The target is TsgA13, a putative ABC transporter glucose-binding protein from Haloferax volcanii. The site is a patch of helices with neighboring strands and loops, and the binder is a 123-residue nanobody, numbered sequentially along its chain.

Target sequence: TGGDTGDTDDTEASETTASEGTTSGTTTGDVETTDGGGPSEGETVNAAWVYISEIGDLGWSWAHDQARQAVDEQYDWLETEYTEAVAPSDSERVFEQYAQGDVDVIFGTTFGYQDPMYAVAEDYPDTVFEHATGYRTRENMGRYMGRIYEPRYLAGQATGMVTENNTIGYVAAFPIPEVVRSINAMALGARSVNPEATFKVRWVNAWFDPPTAREAANALIDEGCDVIAQEQDSPAAVRAASDAGVWTSGYNAPMGQFGGENYLISPIWDWTEFYGPTLESLHEGSWEADAFWGGMETGVPMLDEWGPNVSQEVKDQVAATEEQILNDELDVWAGSAFEGESDEFLFQEMSSFVEGVEGEVPS

Starting nanobody: EVQLVESGGGLVQPGGSLRLSCAASGFIFRSYRMYWVRQAPGKGLEWVSEISTGGQLTMYADSVEGRFTISRDNAKNTLYLQMNSLRPEDTAVYYCAKGKTWYNWKSGDFDSRGQGTLVTVSS

Structure prediction before any mutation:
Amino acid sequence: TGGDTGDTDDTEASETTASEGTTSGTTTGDVETTDGGGPSEGETVNAAWVYISEIGDLGWSWAHDQARQAVDEQYDWLETEYTEAVAPSDSERVFEQYAQGDVDVIFGTTFGYQDPMYAVAEDYPDTVFEHATGYRTRENMGRYMGRIYEPRYLAGQATGMVTENNTIGYVAAFPIPEVVRSINAMALGARSVNPEATFKVRWVNAWFDPPTAREAANALIDEGCDVIAQEQDSPAAVRAASDAGVWTSGYNAPMGQFGGENYLISPIWDWTEFYGPTLESLHEGSWEADAFWGGMETGVPMLDEWGPNVSQEVKDQVAATEEQILNDELDVWAGSAFEGESDEFLFQEMSSFVEGVEGEVPS
Amino acid sequence: EVQLVESGGGLVQPGGSLRLSCAASGFIFRSYRMYWVRQAPGKGLEWVSEISTGGQLTMYADSVEGRFTISRDNAKNTLYLQMNSLRPEDTAVYYCAKGKTWYNWKSGDFDSRGQGTLVTVSS
Repeated sequence: TGGDTGDTDDTEASETTASEGTTSGTTTGDVETTDGGGPSEGETVNAAWVYISEIGDLGWSWAHDQARQAVDEQYDWLETEYTEAVAPSDSERVFEQYAQGDVDVIFGTTFGYQDPMYAVAEDYPDTVFEHATGYRTRENMGRYMGRIYEPRYLAGQATGMVTENNTIGYVAAFPIPEVVRSINAMALGARSVNPEATFKVRWVNAWFDPPTAREAANALIDEGCDVIAQEQDSPAAVRAASDAGVWTSGYNAPMGQFGGENYLISPIWDWTEFYGPTLESLHEGSWEADAFWGGMETGVPMLDEWGPNVSQEVKDQVAATEEQILNDELDVWAGSAFEGESDEFLFQEMSSFVEGVEGEVPS
Repeated sequence: EVQLVESGGGLVQPGGSLRLSCAASGFIFRSYRMYWVRQAPGKGLEWVSEISTGGQLTMYADSVEGRFTISRDNAKNTLYLQMNSLRPEDTAVYYCAKGKTWYNWKSGDFDSRGQGTLVTVSS
């Protein structure tokens, strides 16, 4: 699940600081200075993750859980647990159960957890809460998300270079700012190298619905799309494109095995680059609530590996543009209707398509 | 055709500093964890330091912690090791090594290494 439904207008996040630093912590907190009196073990940090879907979905929850497993392996002072398939309506109870126990930090990984987590955080001020995709904070509740539109732009360039029909299909989840932002960035990327490229969008109206995603991909192919991109919590659209012999770009997880010979590349998540420093700061006692909004420079949003038949010309173009992004020399939105918009706007309010995307964002 | 080319080694007196660089090509540098390992004369390979794909997590061998700093520049496909307060026992050939992707997490697990650069710490 992408976990972001940020088009609700009754929620307000006034934080716009994109330069708010990641934690500067290092692995120094458990250095056994050994007061001489006893074993110097870093205090155990007990961390819990709450997921909207099952961790085996090769999507949003999978990506978070891979990072949980990685940090669990990396830190001997860390104990982790998780609860999967937690609907937003049940999440308050799950957060309370963890906060009542010995859990030090709770990670809620979908937008729909915002109000439940916000409420529980007020009642349990000694517990730390971190909310993915949200916009509300408390003294004990931070938020985090990555600028996936940066690797989306890069994958977009690849789609623009390989399309012969100049028509790229996008199997989308919900018409919310998070998804609109991704569609727009991919289109801008494609059109930066191919001004004739156009995008057709089909809305699944779910983060995870493999049959519907497959049908949407096939419909787009029938409409003449010779490249299929997607924003789903499963590989179904990628598989459909592969079965049809059509170029494809996935999302969330490395999807080369599903795209086969027609695989391009996918925007994916490495949440260890957020969870690691965050958990270290907790272990060291320096954690503070923050509004993490990290781009490719943090390593959180990234690209996986190229498919086997992608040309060197495509790889070289994308690498050159990536270098500009990493050096803060490229504004993804430059020349578009969204040039100069604040991070708050990009995060919460984008509701229209850029040039080259057919139709209008549904209301 | 992974290529890892180390540079920056040399002769330095105890207490001195050196900065090693590793130019990487032939793979998507930003997708892989990177390592510094070293081999002292007559010894086996010793893990020195490790850095995550985005550079936010770093790890060090006990023998170098507090003196060495690993870093990476993903825009330039370059790995670095800043070595301060060097000691004679730091004398070794230092190798840059390409690890696995982030979700294949195991410390010290790497695919390939460069030819190395010699660091000699001597009075």

All structures and binding effects here come from computation, not measurement. Each candidate makes a substitution in the incumbent, the best design so far, and is compared with it.

## Candidate 1: M59→Q

Is binding impaired by M59→Q?

Prediction: No, it's preserved. This CDR2 substitution trades a hydrophobic side chain for a neutral, polar one. Neither version can be placed reliably on the target, so there are no contacts to interpret. The starting design remains the incumbent.

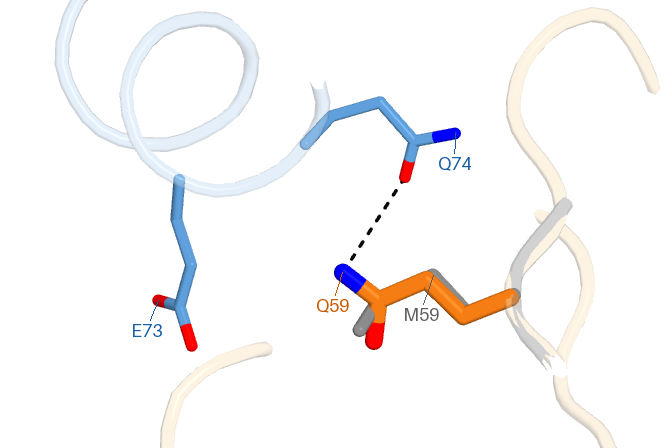
M59→Q near target E73 and Q74, with the old binder laid onto the new pose, the old side chain gray, the new one orange and target residues blue. Here and below, any dashes link polar atoms that lie close in one sampled model; the text counts only contacts that most of the models share.

## Candidate 2: W102→Y

Which direction does binding move with W102→Y?

Prediction: Nowhere; it stays about flat. Tyrosine puts a smaller aromatic ring at this CDR3 position. The binding geometry is uncertain before and after, so the tie says little about which ring fits better. W102 stays.

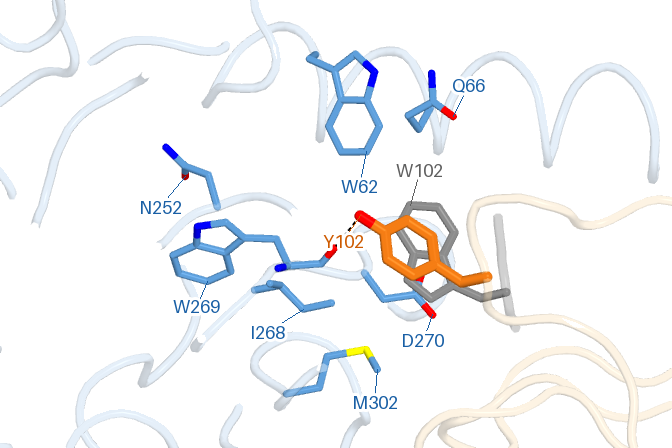
W102→Y with target residues including W62, Q66, D270 and M302.

## Candidate 3: M59→K

How does M59→K stack up against the incumbent on binding?

Prediction: Far ahead of it. The nanobody now takes a well-defined position, with K59 in CDR2 just brushing target E73 and Q74.

Such light contact hardly explains so large a gain, but charge may. Lysine can attract the acidic E73 without packing tightly against it, which neither methionine nor glutamine does through charge. M59→K is carried forward.

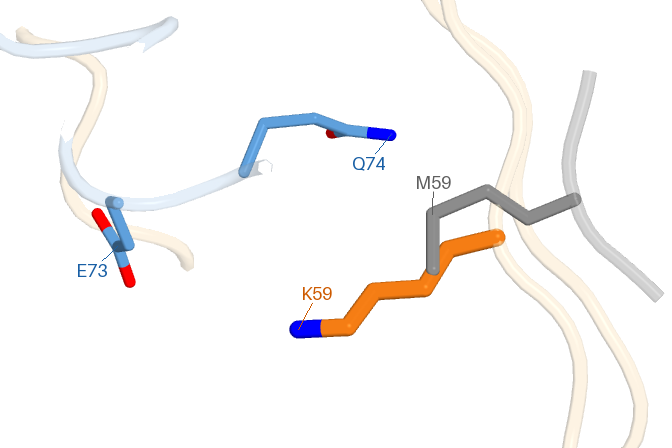
M59→K beside target E73 and Q74.

## Candidate 4: K106→S

Is binding impaired by K106→S?

Prediction: Yes, it is. K106 in CDR3 only grazes target E73, whereas serine hydrogen-bonds to it. But the nanobody also shifts. Its I28, Q56 and L57 gain packing against target E305, T298 and P277, respectively, while its L57 and T58 lose contacts with target Q74 and its Y103 leaves target W62. The losses apparently outweigh the gains, and K106 stays.

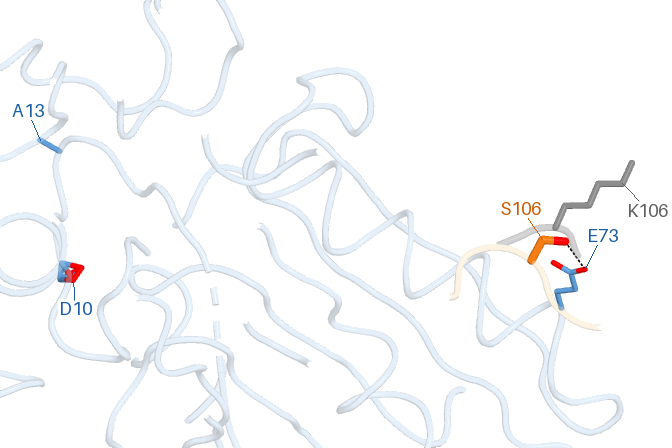
K106→S with target D10, A13 and E73.

## Candidate 5: W105→R

Which way does binding move with W105→R?

Prediction: Downward. In CDR3, W105 rests against target A70 and E73. Arginine keeps the A70 contact, forms a salt bridge with target D270, and both packs against and hydrogen-bonds to target T272.

Elsewhere, binder S31 and T101 gain contacts, while binder L57 and Y103 lose their packing against target E273 and W62. A broad ring seems to suit this helix face better than a flexible charged chain, even one that finds a partner. W105 stays.

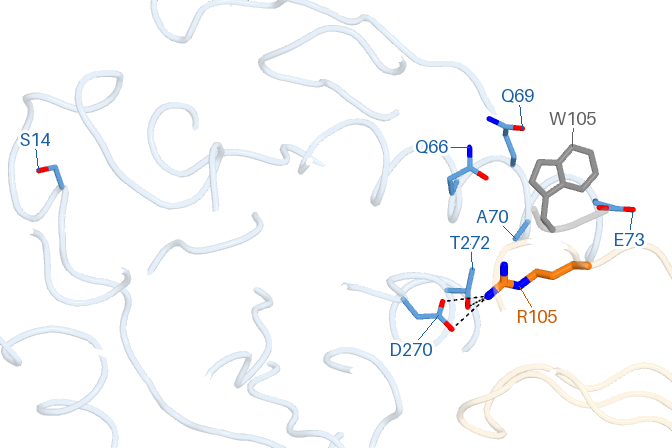
W105→R with target residues including A70, E73, D270 and T272.

## Candidate 6: K106→Q

How does K106→Q compare with the incumbent?

Prediction: Probably behind it. A glancing contact with target E73 becomes a hydrogen bond from the backbone of binder Q106, and the binder's G55 backbone gains one to target E273. As with serine, however, binder Y103 comes away from target W62, which might account for the likely decline. The incumbent holds.

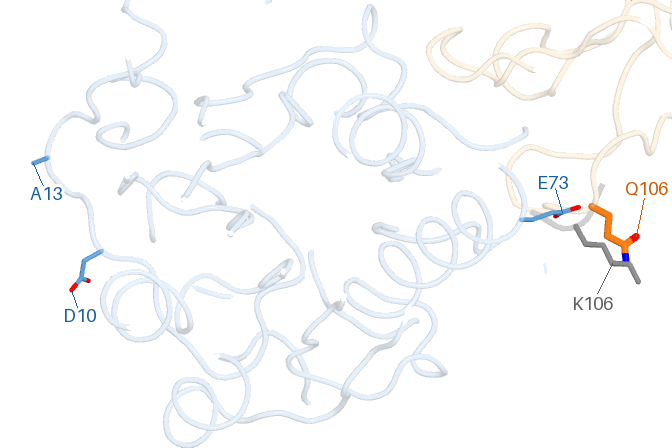
K106→Q with target D10, A13 and E73.

## Candidate 7: G55→L

Does G55→L impair binding?

Prediction: Yes, severely. G55 in CDR2 makes only faint contact with target E273, yet with leucine there the complex has no dependable arrangement. Glycine permits tight turns that other residues resist, so leucine may distort the loop or simply lack room. G55 stays.

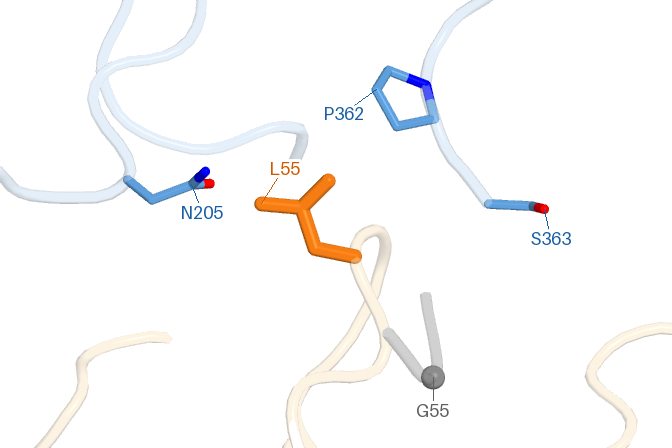
G55→L with target N205, P362 and S363, the old binder laid onto the new pose.

## Candidate 8: K106→G

Which direction does binding move with K106→G?

Prediction: Upward. Like lysine, glycine scarcely meets target E73, and the changes lie elsewhere. The nanobody shifts and engages CDR1: I28 packs against target E305 and bonds to it through its backbone, while S31 hydrogen-bonds to the backbone of target L303. In exchange, binder L57 leaves target E273 and G276, and binder Y103 leaves target P254.

Serine and glutamine also remove the charge without helping, so glycine's flexibility or minimal size is the likelier explanation. K106→G is carried forward.

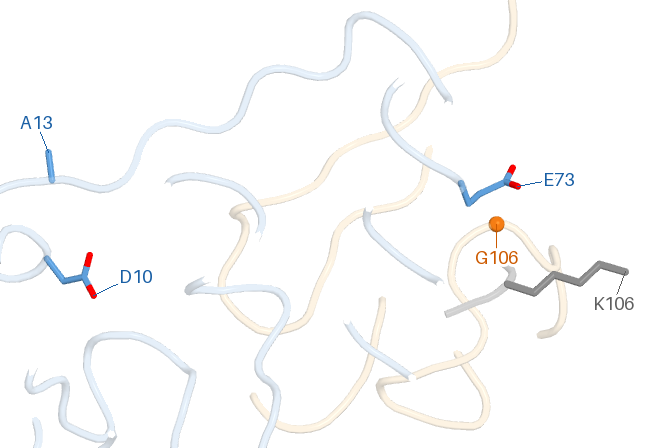
K106→G with target D10, A13 and E73.

## Candidate 9: Q56→N

How does Q56→N stack up against the incumbent?

Prediction: Behind it. Q56 in CDR2 lies against target E273 and P277, and its backbone hydrogen-bonds to E273. The shorter asparagine keeps these contacts and adds a side-chain bond to E273, while binder L57 and W102 gain packing.

However, binder I28 loses both its hydrogen bond and its packing with target E305. A local gain may therefore come at a greater cost across the interface. Q56 stays.

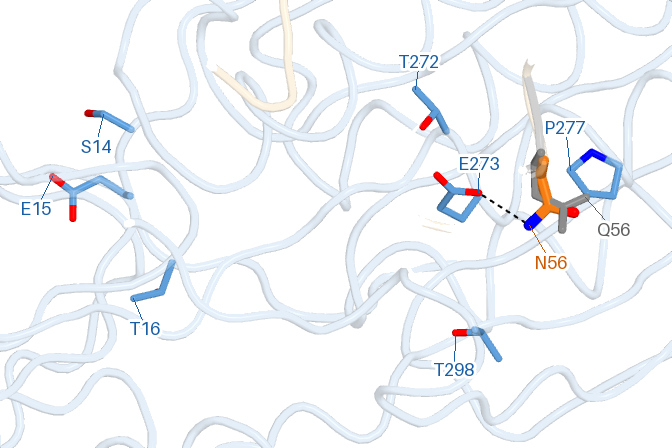
Q56→N with target residues including T272, E273 and P277.

## Candidate 10: Y32→H

Is binding impaired by Y32→H?

Prediction: No, it's about the same. Y32 in CDR1 hydrogen-bonds to target E305 and packs against it, and histidine keeps only the bond. Binder Y103 picks up target P254, and binder N104 contacts target T1 and G2. Either the bond is what matters or the new contacts compensate. The incumbent keeps Y32.

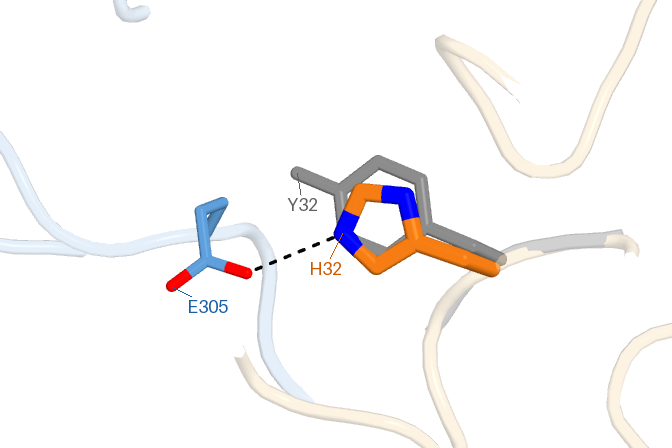
Y32→H beside target E305.

## Candidate 11: S31→L

Where does binding go with S31→L?

Prediction: Sharply downward. S31 in CDR1 hydrogen-bonds to the backbone of target L303, in a strand. Leucine's side chain cannot make that bond, and the nanobody no longer has a reliable placement. Both the missing hydroxyl and the added bulk could contribute. S31 stays.

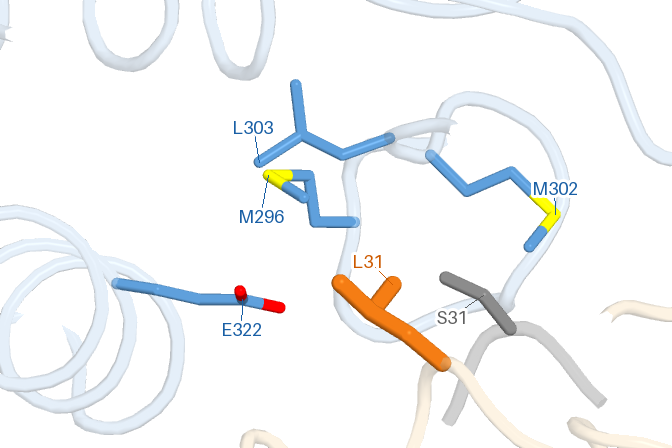
S31→L with target M296, M302, L303 and E322.

## Candidate 12: Q56→S

How does Q56→S fare against the incumbent?

Prediction: It comes out ahead. Serine preserves this CDR2 position's packing against target E273 and P277 and its backbone bond to E273. It adds hydrogen bonds to the E273 side chain and the backbone of target T272.

Asparagine also bonds to E273, so that bond alone is an unlikely explanation. Serine appears small enough to fit against the helix without pulling binder I28 off target E305. Q56→S is carried forward.

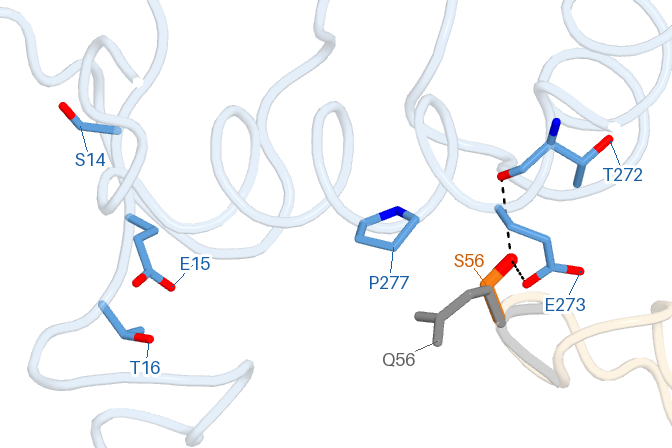
Q56→S with target residues including T272, E273 and P277.

## Candidate 13: W105→S

Does W105→S impair binding?

Prediction: Yes, greatly. In the incumbent, W105 lies across target A70, E73 and Q74 and hydrogen-bonds to Q74. Serine offers only a hydrogen bond to E73.

Binder I28 and Y32 also lose bonds to target E305, and new contacts from binder E1, I28 and R30 apparently fail to compensate. Together with the arginine result, this suggests that the tryptophan ring helps seat the whole nanobody. W105 stays.

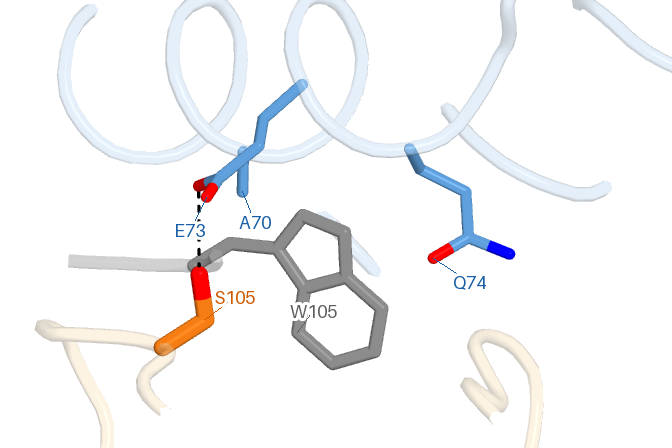
W105→S with target A70, E73 and Q74.

## Candidate 14: G54→Y

Which direction does binding move with G54→Y?

Prediction: Neither; it stays roughly level. Tyrosine keeps this CDR2 position's backbone bond to target E273, packs against target E273, E297, T298 and G299, and hydrogen-bonds to the E297 backbone. Meanwhile, binder T53 loses its backbone bond to E273, and binder S56 its bond to target T272. The changes seem to cancel, and G54 stays.

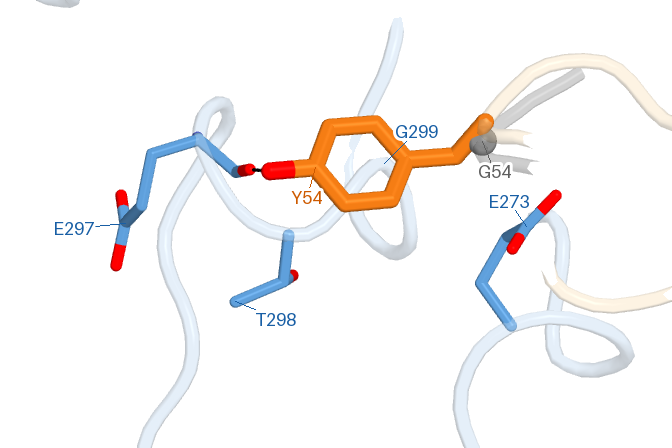
G54→Y with target E273, E297, T298 and G299.

## The resulting design

The best design overall is candidate 12, carrying Q56→S/M59→K/K106→G. It is predicted to bind far better than the start, with a confidently modelled interface.

Final nanobody: EVQLVESGGGLVQPGGSLRLSCAASGFIFRSYRMYWVRQAPGKGLEWVSEISTGGSLTKYADSVEGRFTISRDNAKNTLYLQMNSLRPEDTAVYYCAKGKTWYNWGSGDFDSRGQGTLVTVSS

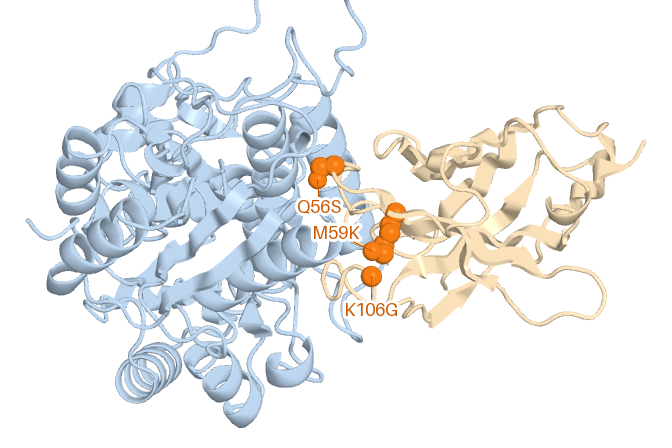
The whole final complex, with the target pale blue, the binder pale orange and side chains that differ from the start as orange spheres.

## What this target wants

The predictions favor a binder that gives the target's acidic residues polar partners and lays aromatic rings along the helix running from target W62 to Q74.

In CDR2, that means small residues at 52 to 56, where S52, T53, G54 and S56 hydrogen-bond to target E273. Binder L57 supplies hydrophobic packing, and lysine is favored at 59, forming a salt bridge with target E73 in the final model.

In CDR3, W102 and Y103 cover target W62 and Q66. Tryptophan is preferred at 105, against target A70, E73 and Q74, with glycine next to it at 106.

In CDR1, the models favor I28 and a hydrogen-bonding ring at 32, either tyrosine or histidine, against target E305. The small, polar S31 reaches the backbone of target L303, and R30 pairs with target E322.

The predictions argue against leucine at binder positions 31 and 55, arginine or serine at 105, asparagine at 56, and serine or probably glutamine at 106. They also suggest judging a new hydrogen bond or salt bridge by what happens to the rest of the interface when it forms.